# Designing a minibinder for an Actinomycetota MerR family transcriptional regulator

Target sequence: MATRSEEKPLTIGAVCKELKSEFNDVSISKIRYLEEQKLLNPLRTQGGYRLYRREDIERLRTILQLQRDEFLPLKVIRQEIEGSGTVARSRERKARRSMRSEVAVDARRVDRSELLRETGLDDVAFAELQSYGIVTSDEDGLYGESEVEIVKICLRMAEFGLGPRHVRQLYTGVQRVAGLLDQVLAPALRSRNAERREQGLDELAQLAGLSAELTERLLVRDVKT

Starting binder, the first template: SFLERLGEEALRIGRALDRDRAARFSQRVYDFLLRRGYSSRTATRFYRNLYRRVTRYFDRLEQ

A model of the two together, with the target as the first chain:
């Protein structure tokens, strides 16, 4: 039996057909998108058509498995697949290694008991933060890395004498800013047009970033005097 | 939280699209969060939650 690398390369349509039964969301447009995102590098004919060798098909299968089973973003998947032995510059290699480490931690979701054990936060303080909405679970009652990081920040604030009630005061301010952003962006975010809503989310993310930067600068300015 | 509300709105938008568009939208939101200075950990958590819920929604519609 010939090795898979010696088999005749397949067109994009044939690849899609081969993988469709295993991955119901695979499509020609998705495969092209993965190429645009630098996750695939198929052969090209003189006519410009894409040809996929067996190794290209197996790489694509791995990408699709990671998306389906781990729900990983494409840039993280690219780093996982390229992670050993790449020619990445030192800065890029360090950033990629850090992201892989963070993704491995983010893949883990924990229940309340595990969160408390991991962070060291006592149950009473956690209940307070939860009642204020500062720490929230997903729909399955589990907590991700973001919630773990929020708890760690709250614990560090407690070292300065700032307990959950003080953190609530900060959160109340955050909620006021969030209300302002919601008010400004409500027409876009509640449009019946999905593309307009999508644009509204992009605008919301931009304003949230600007609001955070403004807040930091004003806090530093006003506290030091 | 801001990211929680962003996630709920992004989910609502993603469900109004189709499976392919929703997946690409989720990826675009991830890329945008990185450009705006969110940590890779925060952006990845946000993406995974959004993408999982959108995928689950479309899986249910096909049954």
């Amino acid at each position: 039996m010939a090795t898979r690398s010696e088999e005749k390369p397949l067109t994009i349509g044939a690849v899609c057909k081969e993988l469709k039964s295993e991955f119901n969301d695979v499509s020609i447009s998705k495969i092209r998108y993965l190429e645009e995102q630098k996750l695939l590098n198929p052969l090209r004919t003189q006519g410009g058509y894409r040809l996929y060798r067996r190794e290209d098909i197996e790489r694509l299968r791995t990408i699709l498995q990671l998306q389906r089973d781990e729900f990983l973003p494409l840039k993280v998947i690219r780093q996982e697949i390229e992670g050993s032995g790449t020619v990445a510059r030192s800065r890029e290699r360090k950033a990629r290694r850090s992201m892989r480490s963070e993704v491995a931690v983010d893949a883990r979701r924990v229940d309340r008991s595990e969160l408390l054990r991991e962070t060291g936060l006592d149950d009473v303080a956690f209940a307070e933060l939860q009642s204020y909405g500062i720490v929230t679970s997903d729909e399955d009652g589990l907590y991700g890395e973001s919630e773990v990081e929020i708890v760690k920040i709250c614990l560090r604030m407690a070292e300065f004498g700032l307990g959950p009630r003080h953190v609530r005061q900060l959160y109340t301010g955050v909620q006021r800013v969030a209300g302002l952003l919601d008010q400004v962006l409500a027409p876009a975010l509640r449009s019946r047009n999905a593309e307009r809503r999508e644009q509204g989310l992009d605008e919301l993310a931009q304003l949230a970033g600007l609001s955070a930067e403004l807040t930091e600068r004003l806090l530093v300015r006003d506290v030091k005097t | 939280s801001f990211l929680e509300r962003l996630g709920e709105e992004a989910l609502r938008i993603g469900r109004a699209l189709d499976r392919d568009r929703a997946a690409r939208f989720s990826q675009r939101v991830y890329d945008f969060l990185l450009r705006r200075g969110y940590s890779s950990r925060t952006a990845t958590r946000f993406y995974r939650n959004l993408y999982r819920r959108v995928t689950r929604y479309f899986d249910r519609l096909e049954q």

All structures and effects of sequence changes are inferred by computation, not measured.

## Candidate 1

What do F2L, E9Y, Y30W and R48Y do to the complex's predicted strength? Binder F2 has no stable contact, E9 grazes target L201, and Y30 rests against target P73 and K75. Binder R48 lies against target F71 and holds E70 by a salt bridge and a backbone hydrogen bond.

Result: They weaken it greatly, and the template stays. The binder cannot be placed reliably. Tyrosine cannot reproduce R48's salt bridge, though other replacements may contribute.

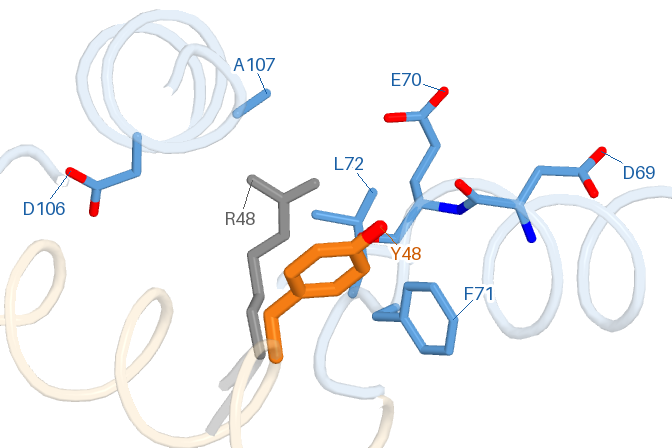
R48Y near target E70 and F71, with the old side chain gray, the new one orange and target residues blue. Each close-up shows one of several predicted models, with close polar atoms joined by dashes; the discussion ignores those that don't recur across predictions.

## Candidate 2

Do F2Y, R24L, R28L and R53K weaken the predicted interaction? Binder R24 touches target Y33 and hydrogen-bonds to S29's backbone, while binder R28 pairs with target D202. F2 and R53 lack stable contacts.

Result: Yes, severely, so the template stands. No dependable binding arrangement emerges, perhaps because leucine side chains can form neither polar link.

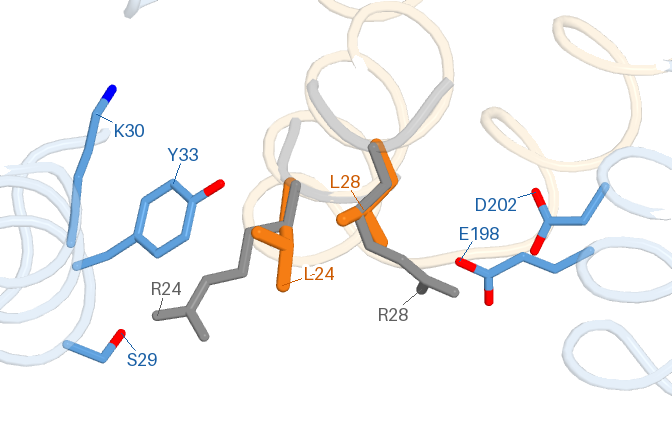
R24L and R28L near target S29, Y33 and D202.

## Candidate 3

Is predicted binding preserved, improved or reduced following R12M and T44M? Binder R12 sits near the like-charged target R197, and binder T44 touches target P73.

Result: Sharply reduced, and both are discarded. The binder's placement becomes uncertain. Removing a repulsion should help, so the longer methionine may be crowding P73.

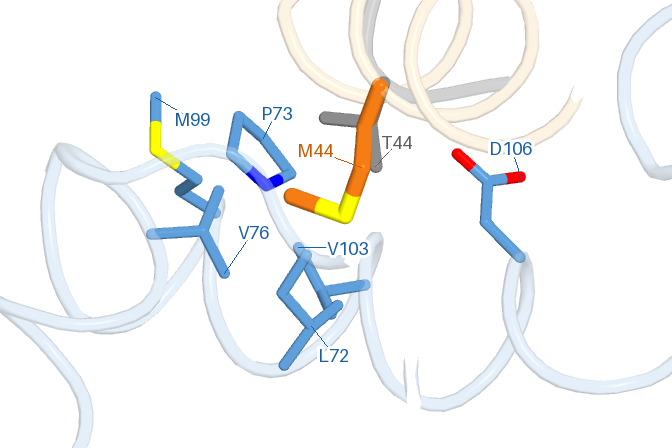
T44M near target L72, P73 and V76.

## Candidate 4

How do E4Y, F32V, R41L and R56Y change predicted binding? Binder F32 touches target A205, R41 brushes target E145, and the other two lack stable contacts.

Result: They leave it about as is, and the template stays. The binder shifts, and none of the new residues holds a contact, suggesting that the A205 contact is dispensable.

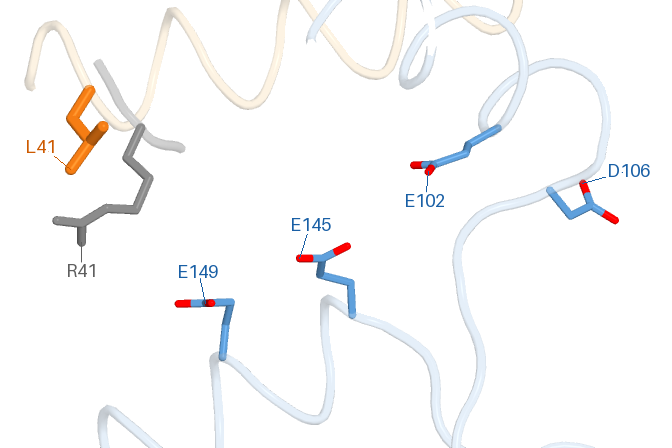
R41L near target D106 and E145.

## Candidate 5

What do D31Q and R45W do to the complex's predicted strength? Binder D31 forms a salt bridge with target K75, and R45 skims target D106.

Result: They weaken it greatly and are dropped. No reliable placement is found. Neutral glutamine gives up the charge pairing with K75, although the bulky tryptophan could also interfere.

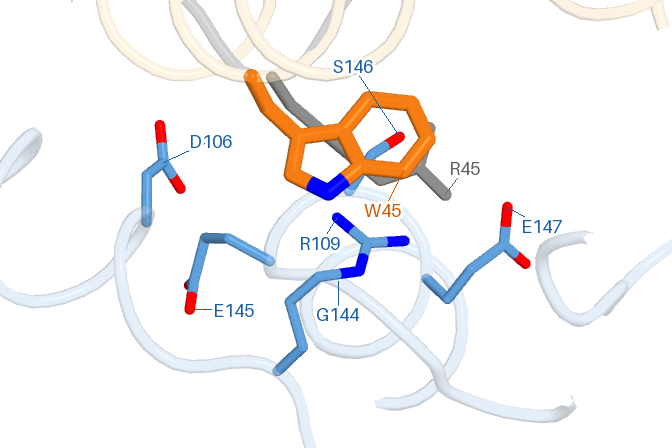
R45W near target D106, R109 and E145.

## Candidate 6

Do E9P, Q27D, Y47H and E62D weaken the predicted interaction? Binder Q27 touches target L74 and hydrogen-bonds to its backbone, while binder Y47 covers the target loop of F71, L72 and P73. Binder E9 and E62 graze target L201 and N24, respectively.

Result: No, it tightens, and this becomes the template. The binder shifts, with D27 keeping both L74 contacts and H47 hydrogen-bonding to F71's backbone while touching L72 and P73. Binder P9 brushes target L189 and R197, D62 has no stable contact, and binder R41 gains a salt bridge with target D140. The new polar links may help, but no replacement is isolated.

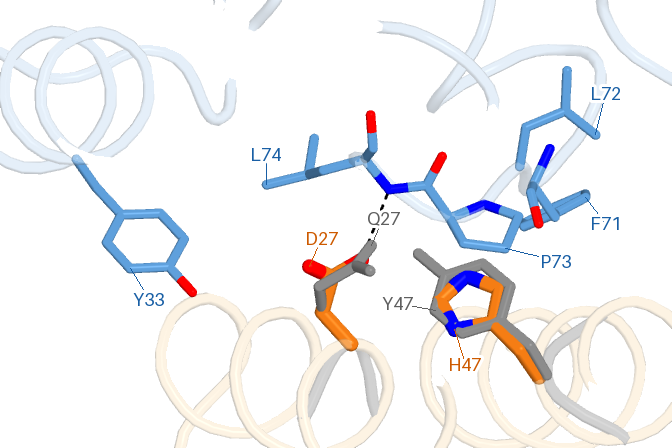
Y47H and Q27D beside target F71, L72, P73 and L74.

## Candidate 7

Is predicted binding preserved, improved or reduced following A22F and A23E? Both alanines sit in the binder's second helix without stable target contacts.

Result: Greatly improved, and both enter the template. F22 makes no stable contact, but E23 lies against target K30 and Y33, forms a salt bridge with K30 and hydrogen-bonds to Q67. These links probably outweigh repulsion from nearby target D25, though F22 could act indirectly.

As the binder shifts, its R19 reaches target N24 and D25, and its R24 trades the bond to target S29 for a salt bridge with E36. Contacts with target R197 and L201 disappear.

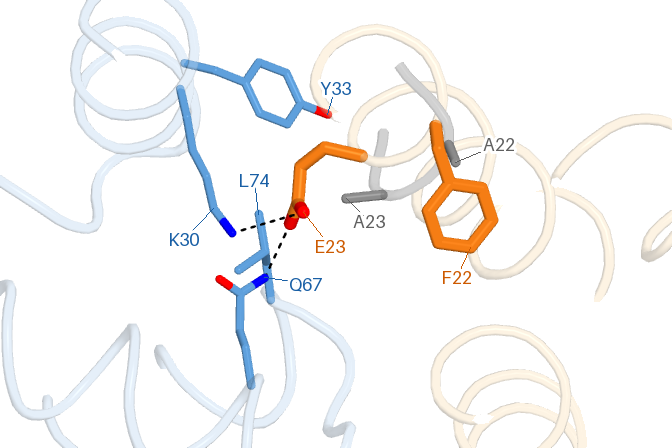
A23E and A22F, with target K30, Y33 and Q67.

## Candidate 8

How do H47L and R52K change predicted binding? In the binder's third helix, H47 now touches target L72 and P73, and R52 touches target F71.

Result: They erode it badly, so the template stays. K52 still meets F71, but L47 keeps only P73. The binder shifts, and despite some new contacts, its E23 no longer rests against target K30. Leucine may fit the loop less well than a flat ring.

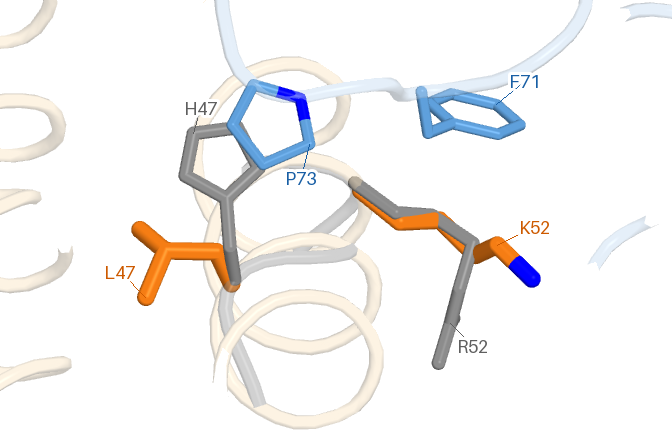
H47L and R52K beside target F71 and P73.

## Candidate 9

What do P9F, D27E, R36E and R56D do to the complex's predicted strength? Binder D27 now hydrogen-bonds to target Y33 and touches Y33 and L74. The other three lack stable contacts.

Result: They weaken it greatly and are discarded. In the shifted complex, E27 touches target P73 and L74 and bonds to L74's backbone, but loses Y33. Glutamate may be too long here, though the two charge reversals could also matter.

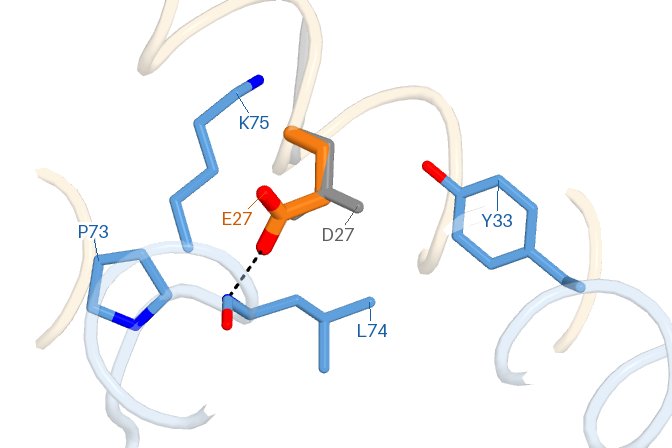
D27E among target Y33, P73 and L74.

## Candidate 10

Do L17Q, E23F, R35I and R36L weaken the predicted interaction? Only binder E23 has stable contacts, including its links to target K30 and Q67.

Result: Yes, severely, and the template stands. F23 nestles against target K30, Y33, L34 and L74 but forms neither polar link. The binder shifts, and its H47 slips off target L72. Hydrophobic contact seems a poor substitute for glutamate's bonds.

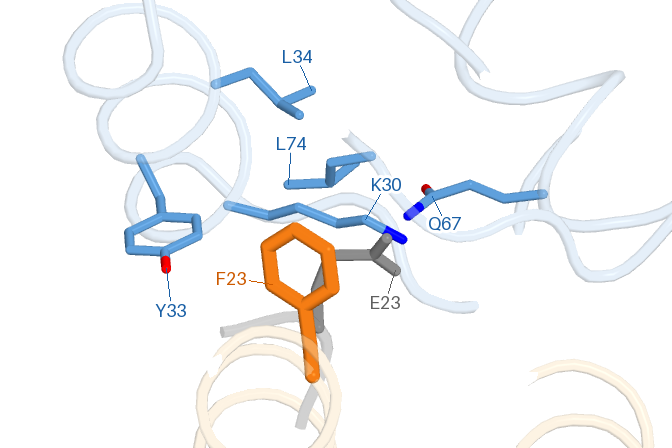
E23F among target K30, Y33, L34, Q67 and L74.

## Candidate 11

Is predicted binding preserved, improved or reduced following I13P, D27T, Y30F and L34M? Binder D27 holds target Y33 and L74, and binder Y30 rests against target P73 and K75. I13 and L34 lack stable contacts.

Result: Sharply reduced, and none is kept. The binder has no trustworthy placement. Proline may disrupt its first helix, and the losses of D27's carboxylate and Y30's hydroxyl are also suspects.

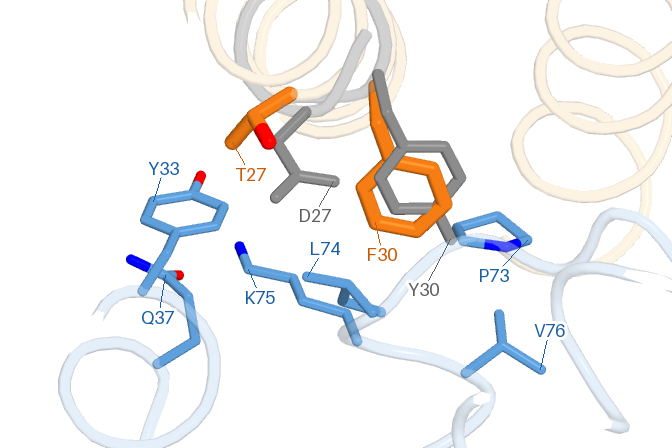
Y30F and D27T near target Y33, P73, L74 and K75.

## Candidate 12

How do R12H, R19Q, D20N and F32Y change predicted binding? Binder R19 touches target N24 and D25, while binder D20 hydrogen-bonds to target S27 and touches S29. R12 and F32 now lack stable contacts.

Result: They erode it, so the template stays. Q19 keeps only D25, and N20 only the S27 bond. Binder H12 reaches target R197, Y32 meets target L204 and A205, and binder R28 pairs with target D202. These outlying gains apparently cannot offset a looser hold on N24 and S29.

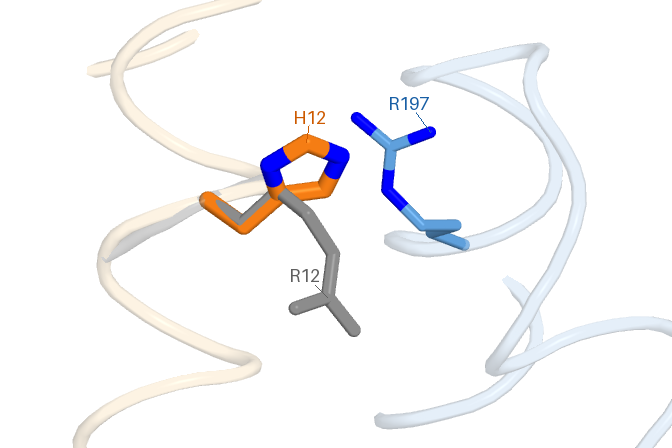
R12H beside target R197.

## Candidate 13

What do I13L, D27N, R36L and D59S do to the complex's predicted strength? Binder D27 and D59 hydrogen-bond to target Y33 and N24, respectively, while I13 and R36 lack stable contacts.

Result: They weaken it greatly and are dropped. In the shifted complex, N27 touches target L74 and bonds to its backbone but loses Y33. Target N24 loses both the position 59 bond and binder R19. Either aspartate's charge may have helped secure its hydrogen bond.

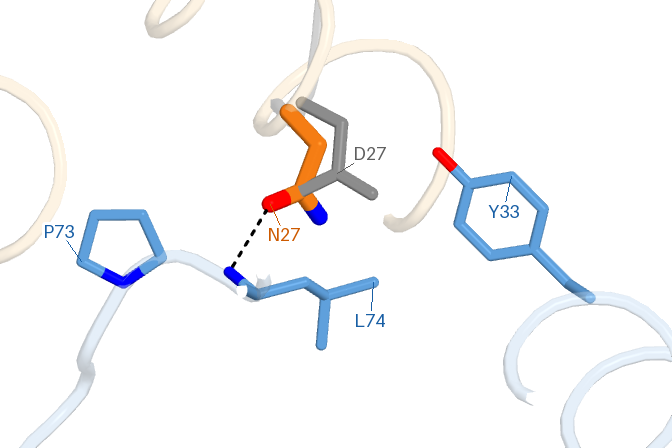
D27N near target Y33, P73 and L74.

## Candidate 14

Do R24Y and H47Y weaken the predicted interaction? Binder R24 touches target Y33 and pairs with E36, and binder H47 touches target L72 and P73.

Result: Yes, plainly, and the template stands. Y24 keeps Y33 but loses the salt bridge, while Y47 adds contact with target F71. The binder shifts, and its Y51 loses a hydrogen bond to target Q67. The missing polar links probably outweigh the added ring contact.

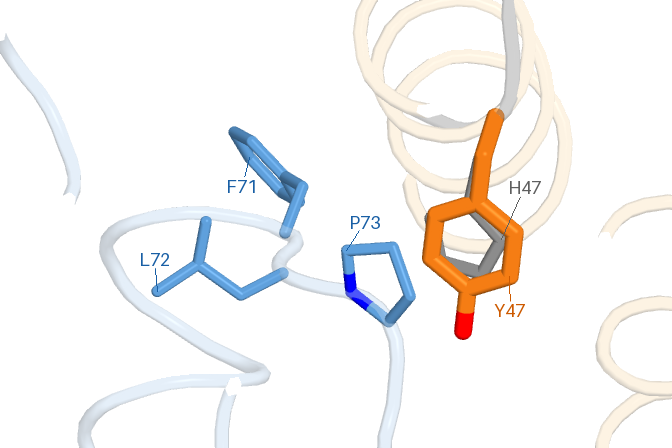
H47Y beside target F71, L72 and P73.

## Candidate 15

Is predicted binding preserved, improved or reduced following R52K and R56Q? Binder R52 touches target F71, and R56 has no stable contact.

Result: Essentially preserved, and the template stays. The binder shifts, K52 still meets F71, and Q56 holds no contact. Lysine's long chain appears to serve here, pointing to H47L as the likelier cause of candidate 8's decline.

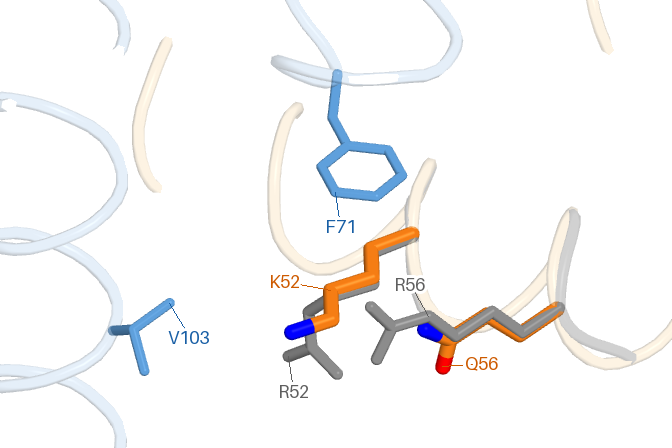
R52K and R56Q, with target F71 and V103.

## What the predictions favor

Candidate 7 is the best design overall, carrying E9P, A22F, A23E, Q27D, Y47H and E62D. Its interface is modelled with confidence, and its predicted binding far exceeds the starting binder's.

Final sequence: SFLERLGEPALRIGRALDRDRFERFSDRVYDFLLRRGYSSRTATRFHRNLYRRVTRYFDRLDQ

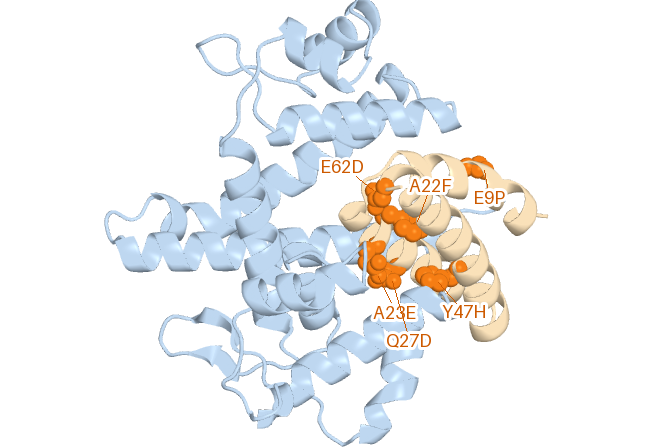
The final complex, with the target pale blue, the binder pale orange and side chains that differ from the start as orange spheres.

On the binder's second helix, the predictions favor charged side chains with specific partners: E23 for target K30 and Q67, R24 for target E36, a short acidic D27 for target Y33, and D31 for target K75. Binder R19, D20 and D59 hold the target stretch from N24 to S29.

Around the target's F71 to P73 loop, they favor rings at binder positions 30, 47 and 51, with histidine at 47, along with a compact T44 and an R48 that pairs with target E70. Position 52 accepts arginine or lysine.

Most replacements come in groups, so individual preferences remain inferences. The predictions argue against trading salt bridges for hydrophobic bulk, lengthening or neutralizing D27, placing leucine at 47, or gaining contacts around target R197 to A205 at the expense of the main site.